# Binding the aromatic face of ribosomal protein uL29

A phenylalanine juts from the middle of a helical site on uL29, a large ribosomal subunit protein from a Deltaproteobacteria bacterium. Another lies about a turn away on either side, and charged side chains border the resulting aromatic strip. A 90-residue minibinder was modelled against this surface. Every structure and outcome described here came from computational prediction, and none from experiment.

Target sequence: MKAREFRNMDPEQIKNEIRNLKESLFKLRFQHFTGQLDNPMKLRNTRRDLARAYTVLREKLGQKDISNKKSK

Starting binder: SVEEEVEAIERMSDKRLAEFVPFMIEMFEEVGFEEFVKSKKNEKAAEAFQEVKNLAKKKARGEPLSKDEIRFVREELIDFLKIFFKAISQ

Co-folded model of the target and the binder:
Amino acid sequence: MKAREFRNMDPEQIKNEIRNLKESLFKLRFQHFTGQLDNPMKLRNTRRDLARAYTVLREKLGQKDISNKKSK
Amino acid sequence: SVEEEVEAIERMSDKRLAEFVPFMIEMFEEVGFEEFVKSKKNEKAAEAFQEVKNLAKKKARGEPLSKDEIRFVREELIDFLKIFFKAISQ
Repeated sequence: MKAREFRNMDPEQIKNEIRNLKESLFKLRFQHFTGQLDNPMKLRNTRRDLARAYTVLREKLGQKDISNKKSK
Repeated sequence: SVEEEVEAIERMSDKRLAEFVPFMIEMFEEVGFEEFVKSKKNEKAAEAFQEVKNLAKKKARGEPLSKDEIRFVREELIDFLKIFFKAISQ
């Protein structure tokens, strides 16, 4: 998934996608250790997508929350 | 499903599990598991995670784990799997 696609999401949509990417990443790493992973590029691509999702989420929350951040 | 991952951990030999512990900790850290259990104030899971992490560091340095340490790790990794997969399914 490209960074542009994450930028079209609101923060809650990005958080949901991060959750899905974390599940996928964990399962792929487990499959890799057990010798069941067919395509190692899936693992690399998932890590890249997760990093992009975090980056975009931080940008959106930073743009929005820096000026009026009062809560946790 | 989590049952497959749990069964795999249950069936691993002590030797293979000891080799897997550092990788399992890295896997949990990559997905933010420790931050998650702390945010939910699950103190038992947070303490257990730190203990398993210390054992993973011991193994990564080339130090052997005892049978009691391996049994502890096996039980805790299964609990962490259940906690993690329950969290992401909601």

The central phenylalanine, target Phe30, lay against binder helices 1 and 2. Helix 2 also covered target Phe33 and formed salt bridges to target Arg29 and Arg47, while target Phe26 sat between helices 2 and 5. Each step changed the binder and was compared with the best design so far.

## The aromatic strip and its flanks

In step 1, Glu5Tyr and Phe20Leu were together predicted to impair binding. Binder Glu5, in helix 1, had rested on target Phe30, and Phe20, in helix 2, on Phe30 and Phe33. The variant had no reliable pose, so the cause could not be traced.

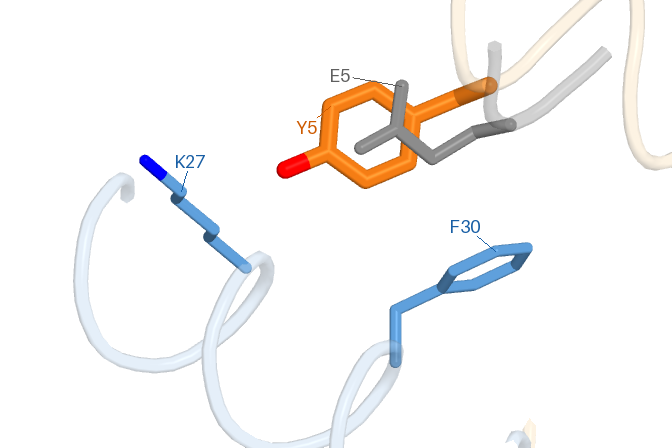
Glu5Tyr near target Lys27 and Phe30, with the old side chain gray, the new one orange and target residues blue. Throughout, dashed lines are the polar contacts of just the one model drawn; some don't hold up in repeat predictions, and the text doesn't count them.

Step 2, Glu26Thr in helix 2, was disfavored by the calculation. The glutamate had lain along target Arg29 and paired with its charge, whereas the short, neutral threonine made no lasting contact. Binder Glu30 also lost target Leu25 and Arg47, suggesting that the salt bridge had steadied this whole edge.

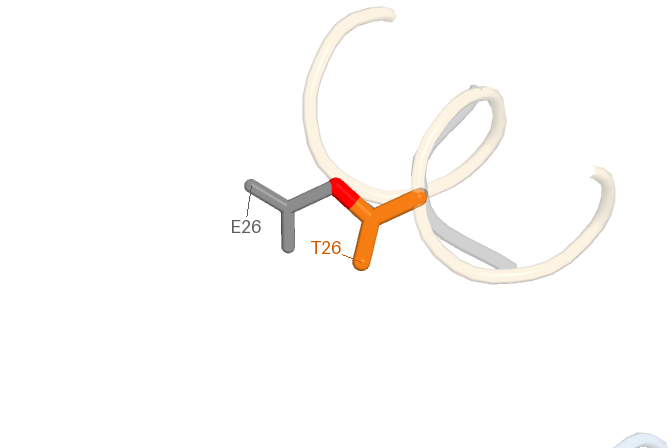
Glu26Thr, with the old binder overlaid on the new pose.

Step 3 combined Phe84Ala and Phe85Ala and was expected to reduce affinity. These helix 5 rings had both met target Phe26, with Phe84 also touching Lys22 and Phe85 touching Lys27. No dependable pose emerged, plausibly because methyl groups could not replace so much nonpolar surface.

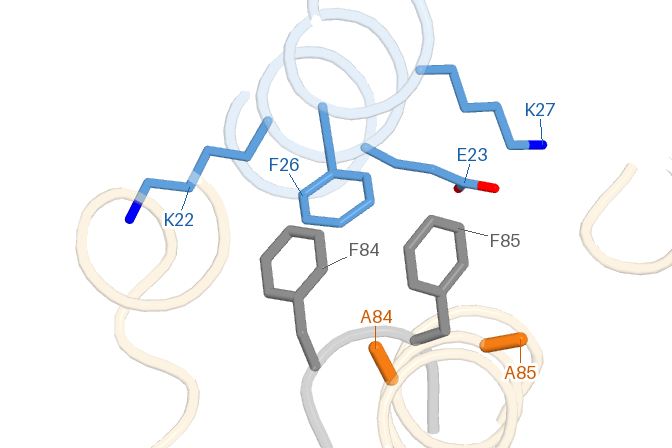
Phe84Ala and Phe85Ala near target Lys22, Glu23, Phe26 and Lys27.

Step 4, Ile88Met in helix 5, was predicted to improve binding and was carried forward. Isoleucine had touched only target Glu23, but methionine reached Arg19 and Lys22 too. Its flexible, unbranched chain probably suited the hydrocarbon stems of these charged residues. Binder Met24 gained target Phe26, Phe84 gained Glu23, and Gln90 formed a backbone hydrogen bond with Arg19.

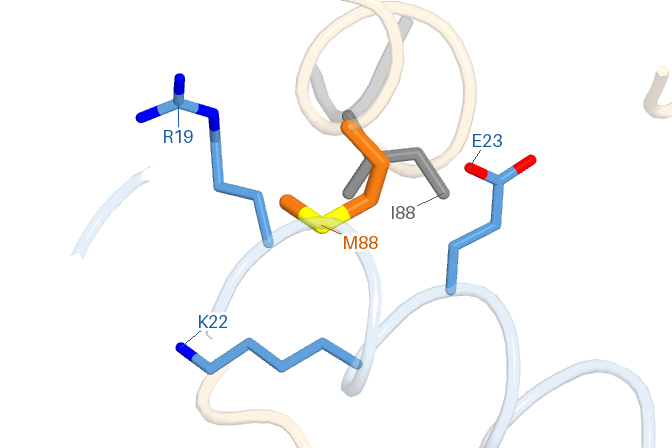
Ile88Met beside target Arg19, Lys22 and Glu23.

In step 5, the calculation strongly disfavored Phe84Ile with Phe85Leu. Both replacements still met target Phe26, but position 84 lost Lys22 and Glu23, and position 85 lost Glu23. Binder Glu30's bridge to Arg47 also disappeared. Hydrophobicity alone seemed insufficient, and the breadth of at least one ring probably mattered.

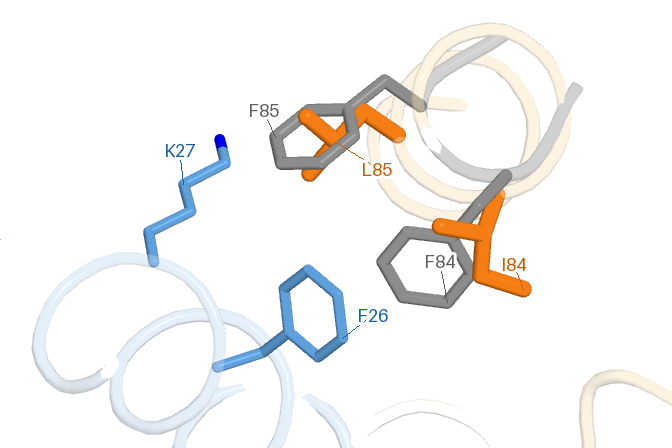
Phe84Ile and Phe85Leu near target Phe26 and Lys27, with the old binder overlaid on the new pose.

## The target's arginines and the ends of the site

Step 6, Glu30Arg in helix 2, was expected to reduce affinity sharply. The glutamate had bridged target Arg29 and Arg47 while leaning on Leu25. Arginine gave up those interactions and put a positive charge beside Arg29, making repulsion a likely contributor. Neighboring binder Val31 also lost its packing and backbone hydrogen bond with target Lys22.

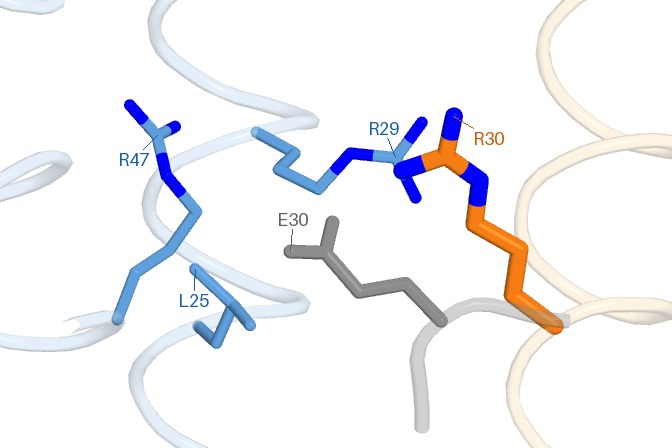
Glu30Arg near target Leu25, Arg29 and Arg47.

Step 7 introduced Glu5Phe, which was predicted to impair binding severely. The ring retained the glutamate's contact with target Phe30 and added Phe26 and Lys27. These contacts did not explain the result, but they showed that touching more of the target need not improve a design.

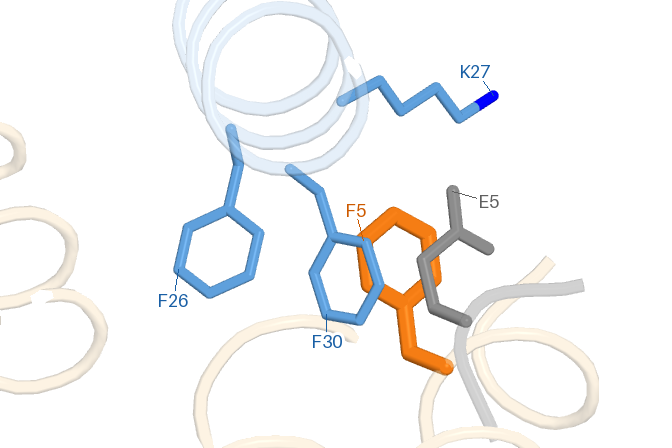
Glu5Phe beside target Phe26, Lys27 and Phe30.

Met88Leu, in step 8, was disfavored. Leucine kept target Arg19 and Glu23 but missed Lys22, and the Phe84 contact with Glu23 and Gln90 hydrogen bond to Arg19 vanished. Like the original isoleucine, this branched residue apparently lacked methionine's reach.

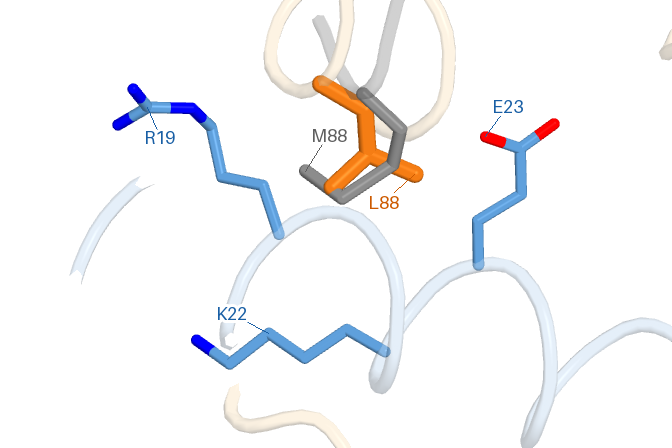
Met88Leu near target Arg19, Lys22 and Glu23.

## Helix 2 and its neighbors

Step 9 paired Phe20Asn with Glu30Ala and was expected to reduce affinity greatly. The smaller, polar asparagine kept target Phe33 but lost Phe30. Alanine only grazed Arg29, forfeiting the salt bridges and the Leu25 contact, and binder Val31 again let go of Lys22. Either change could have been responsible.

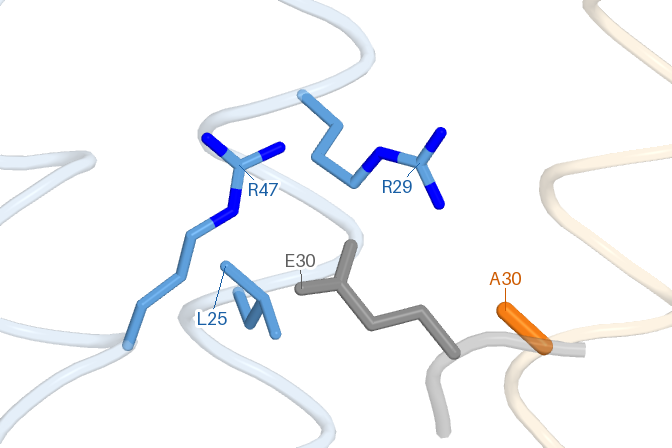
Glu30Ala near target Leu25, Arg29 and Arg47.

Phe20Ile and Phe84Tyr, in step 10, were strongly disfavored as a pair. Isoleucine merely brushed target Phe33 and Thr34, where phenylalanine had covered Phe30 and Phe33. Tyrosine retained Phe26 but lost Lys22 and Glu23, and binder Glu26 lost its bridge to Arg29. Reduced aromatic coverage, a poorly accommodated hydroxyl or both may have contributed.

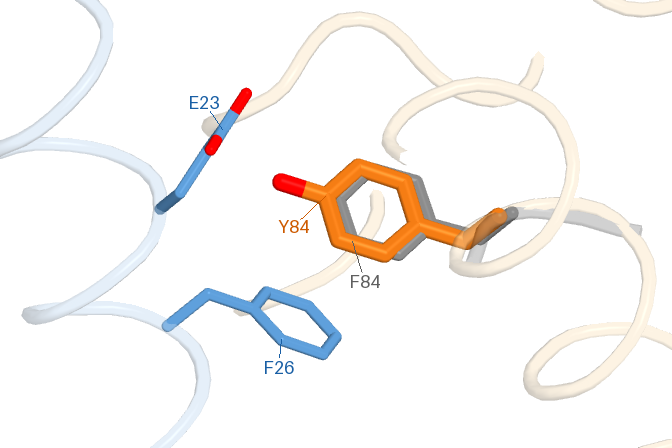
Phe84Tyr near target Glu23 and Phe26, with the old binder overlaid on the new pose.

For step 11, Glu5Val with Phe28Asn, the model predicted badly impaired binding. Valine still touched target Phe30, but asparagine, in helix 2, abandoned the old ring's contact with Phe26. The pose shifted, and binder Phe84 and Met88 came away from Lys22. The missing ring offered a plausible explanation, although valine's share was unknown.

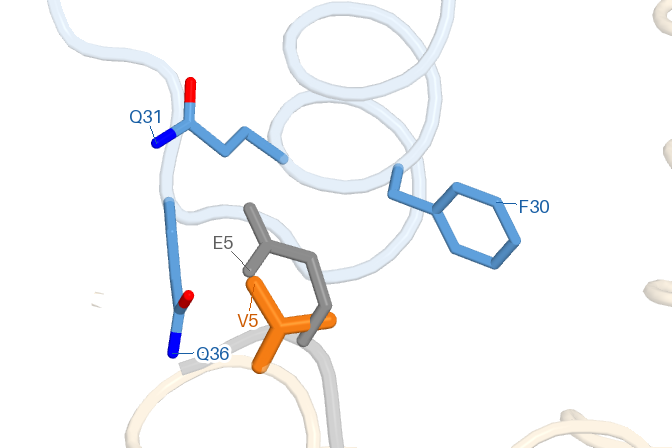
Glu5Val near target Phe30, Gln31 and Gln36, with the old binder overlaid on the new pose.

## Around target Phe26 and Phe30

Step 12, Ala8Phe with Ser39Glu, was expected to enhance affinity, and both changes were kept. In helix 1, the new ring extended alanine's contact with target Phe30 to Thr34, although binder Met24 lost Phe26. Position 39, in helix 3, had no persistent target contact before or after. Added packing may have helped, but so might an indirect effect of the new charge.

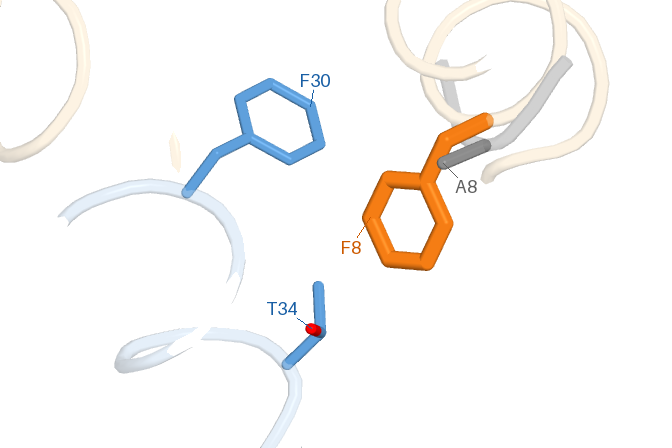
Ala8Phe beside target Phe30 and Thr34.

Step 13, Phe28Tyr, was predicted to impair binding. Both rings lay against target Phe26, so the contacts offered no explanation. Together with the asparagine variant, the result suggested that polar groups were unwelcome here.

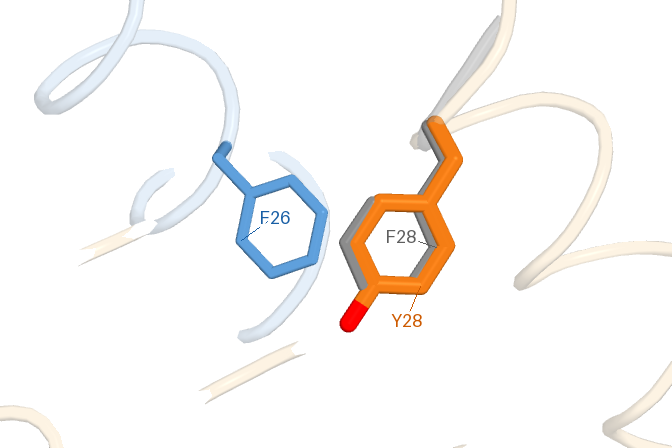
Phe28Tyr beside target Phe26.

The calculation disfavored step 14, Phe23Ser with Met88Phe. In helix 2, serine lost the old ring's hold on target Phe33 and only skimmed Arg29. At position 88, phenylalanine met Arg19 and Lys22 but missed Glu23. Each end of the interface thus gave up some packing, and their effects could not be separated.

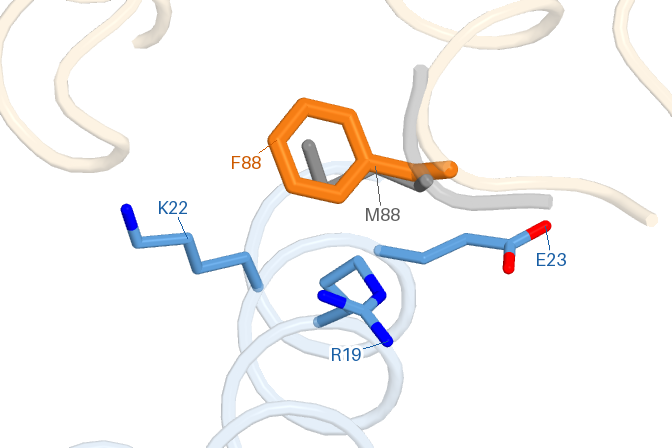
Met88Phe near target Arg19, Lys22 and Glu23.

Step 15, Glu5Gln with Glu26Asp, left predicted affinity essentially unchanged and was not adopted. Glutamine still rested on target Phe30, and aspartate preserved the bridge to Arg29. Unless opposing effects cancelled, position 5 did not need its charge, and position 26 tolerated a shorter acid.

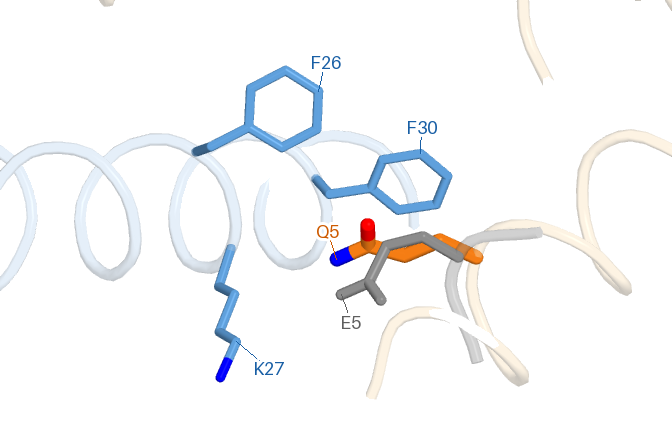
Glu5Gln near target Phe26, Lys27 and Phe30.

Step 16, Phe8Thr with Met27Ala, was favored by the calculation, and both changes were kept. Threonine retained target Phe30 but released Thr34. Alanine, in helix 2, retained Phe26 and Arg29 but released Phe30. Meanwhile binder Met24 regained target Phe26, Val31 reached Leu25, and Glu26 added a backbone hydrogen bond with Arg29. Smaller side chains may have let helix 2 settle more snugly, though neither change was tested alone.

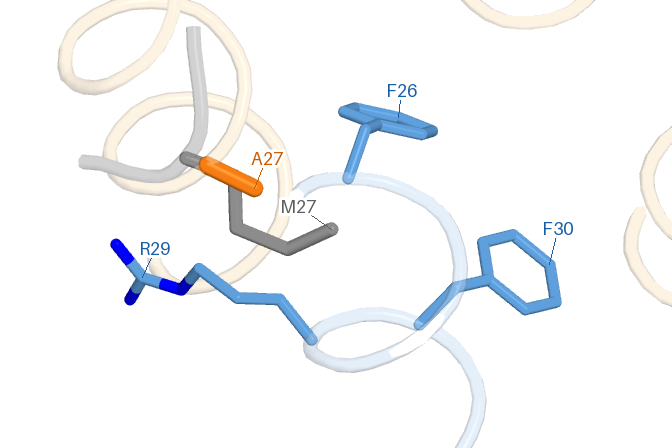
Met27Ala near target Phe26, Arg29 and Phe30.

## The whole interface

The best design overall came from step 16 and differed from the start by Ala8Thr, Met27Ala, Ser39Glu and Ile88Met. Its interface was modelled with confidence, and it was predicted to bind far better than the starting design.

Final binder: SVEEEVETIERMSDKRLAEFVPFMIEAFEEVGFEEFVKEKKNEKAAEAFQEVKNLAKKKARGEPLSKDEIRFVREELIDFLKIFFKAMSQ

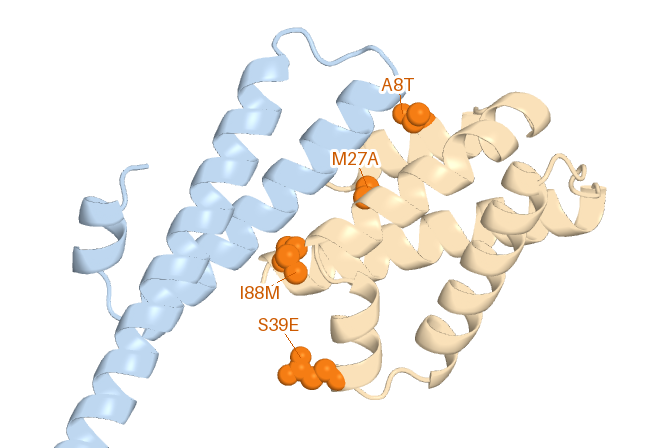
The final complex, with the target pale blue, the binder pale orange and side chains that differ from the start shown as orange spheres.

The predictions favored covering target Phe26, Phe30 and Phe33 with phenylalanines at binder positions 20, 23, 28, 84 and 85, although only position 28 was changed in isolation. They favored acids at binder positions 26 and 30, facing target Arg29 and, from position 30, Arg47. Flexible methionine best suited position 88, across the stems of target Arg19, Lys22 and Glu23. Position 5 accepted glutamate or glutamine, and small residues at 8 and 27 were favored as a pair.

The calculations argued against a positive charge at binder position 30, a short neutral residue at 26, an aromatic ring at 5, branched residues at 88, and smaller or more polar replacements for the interface phenylalanines.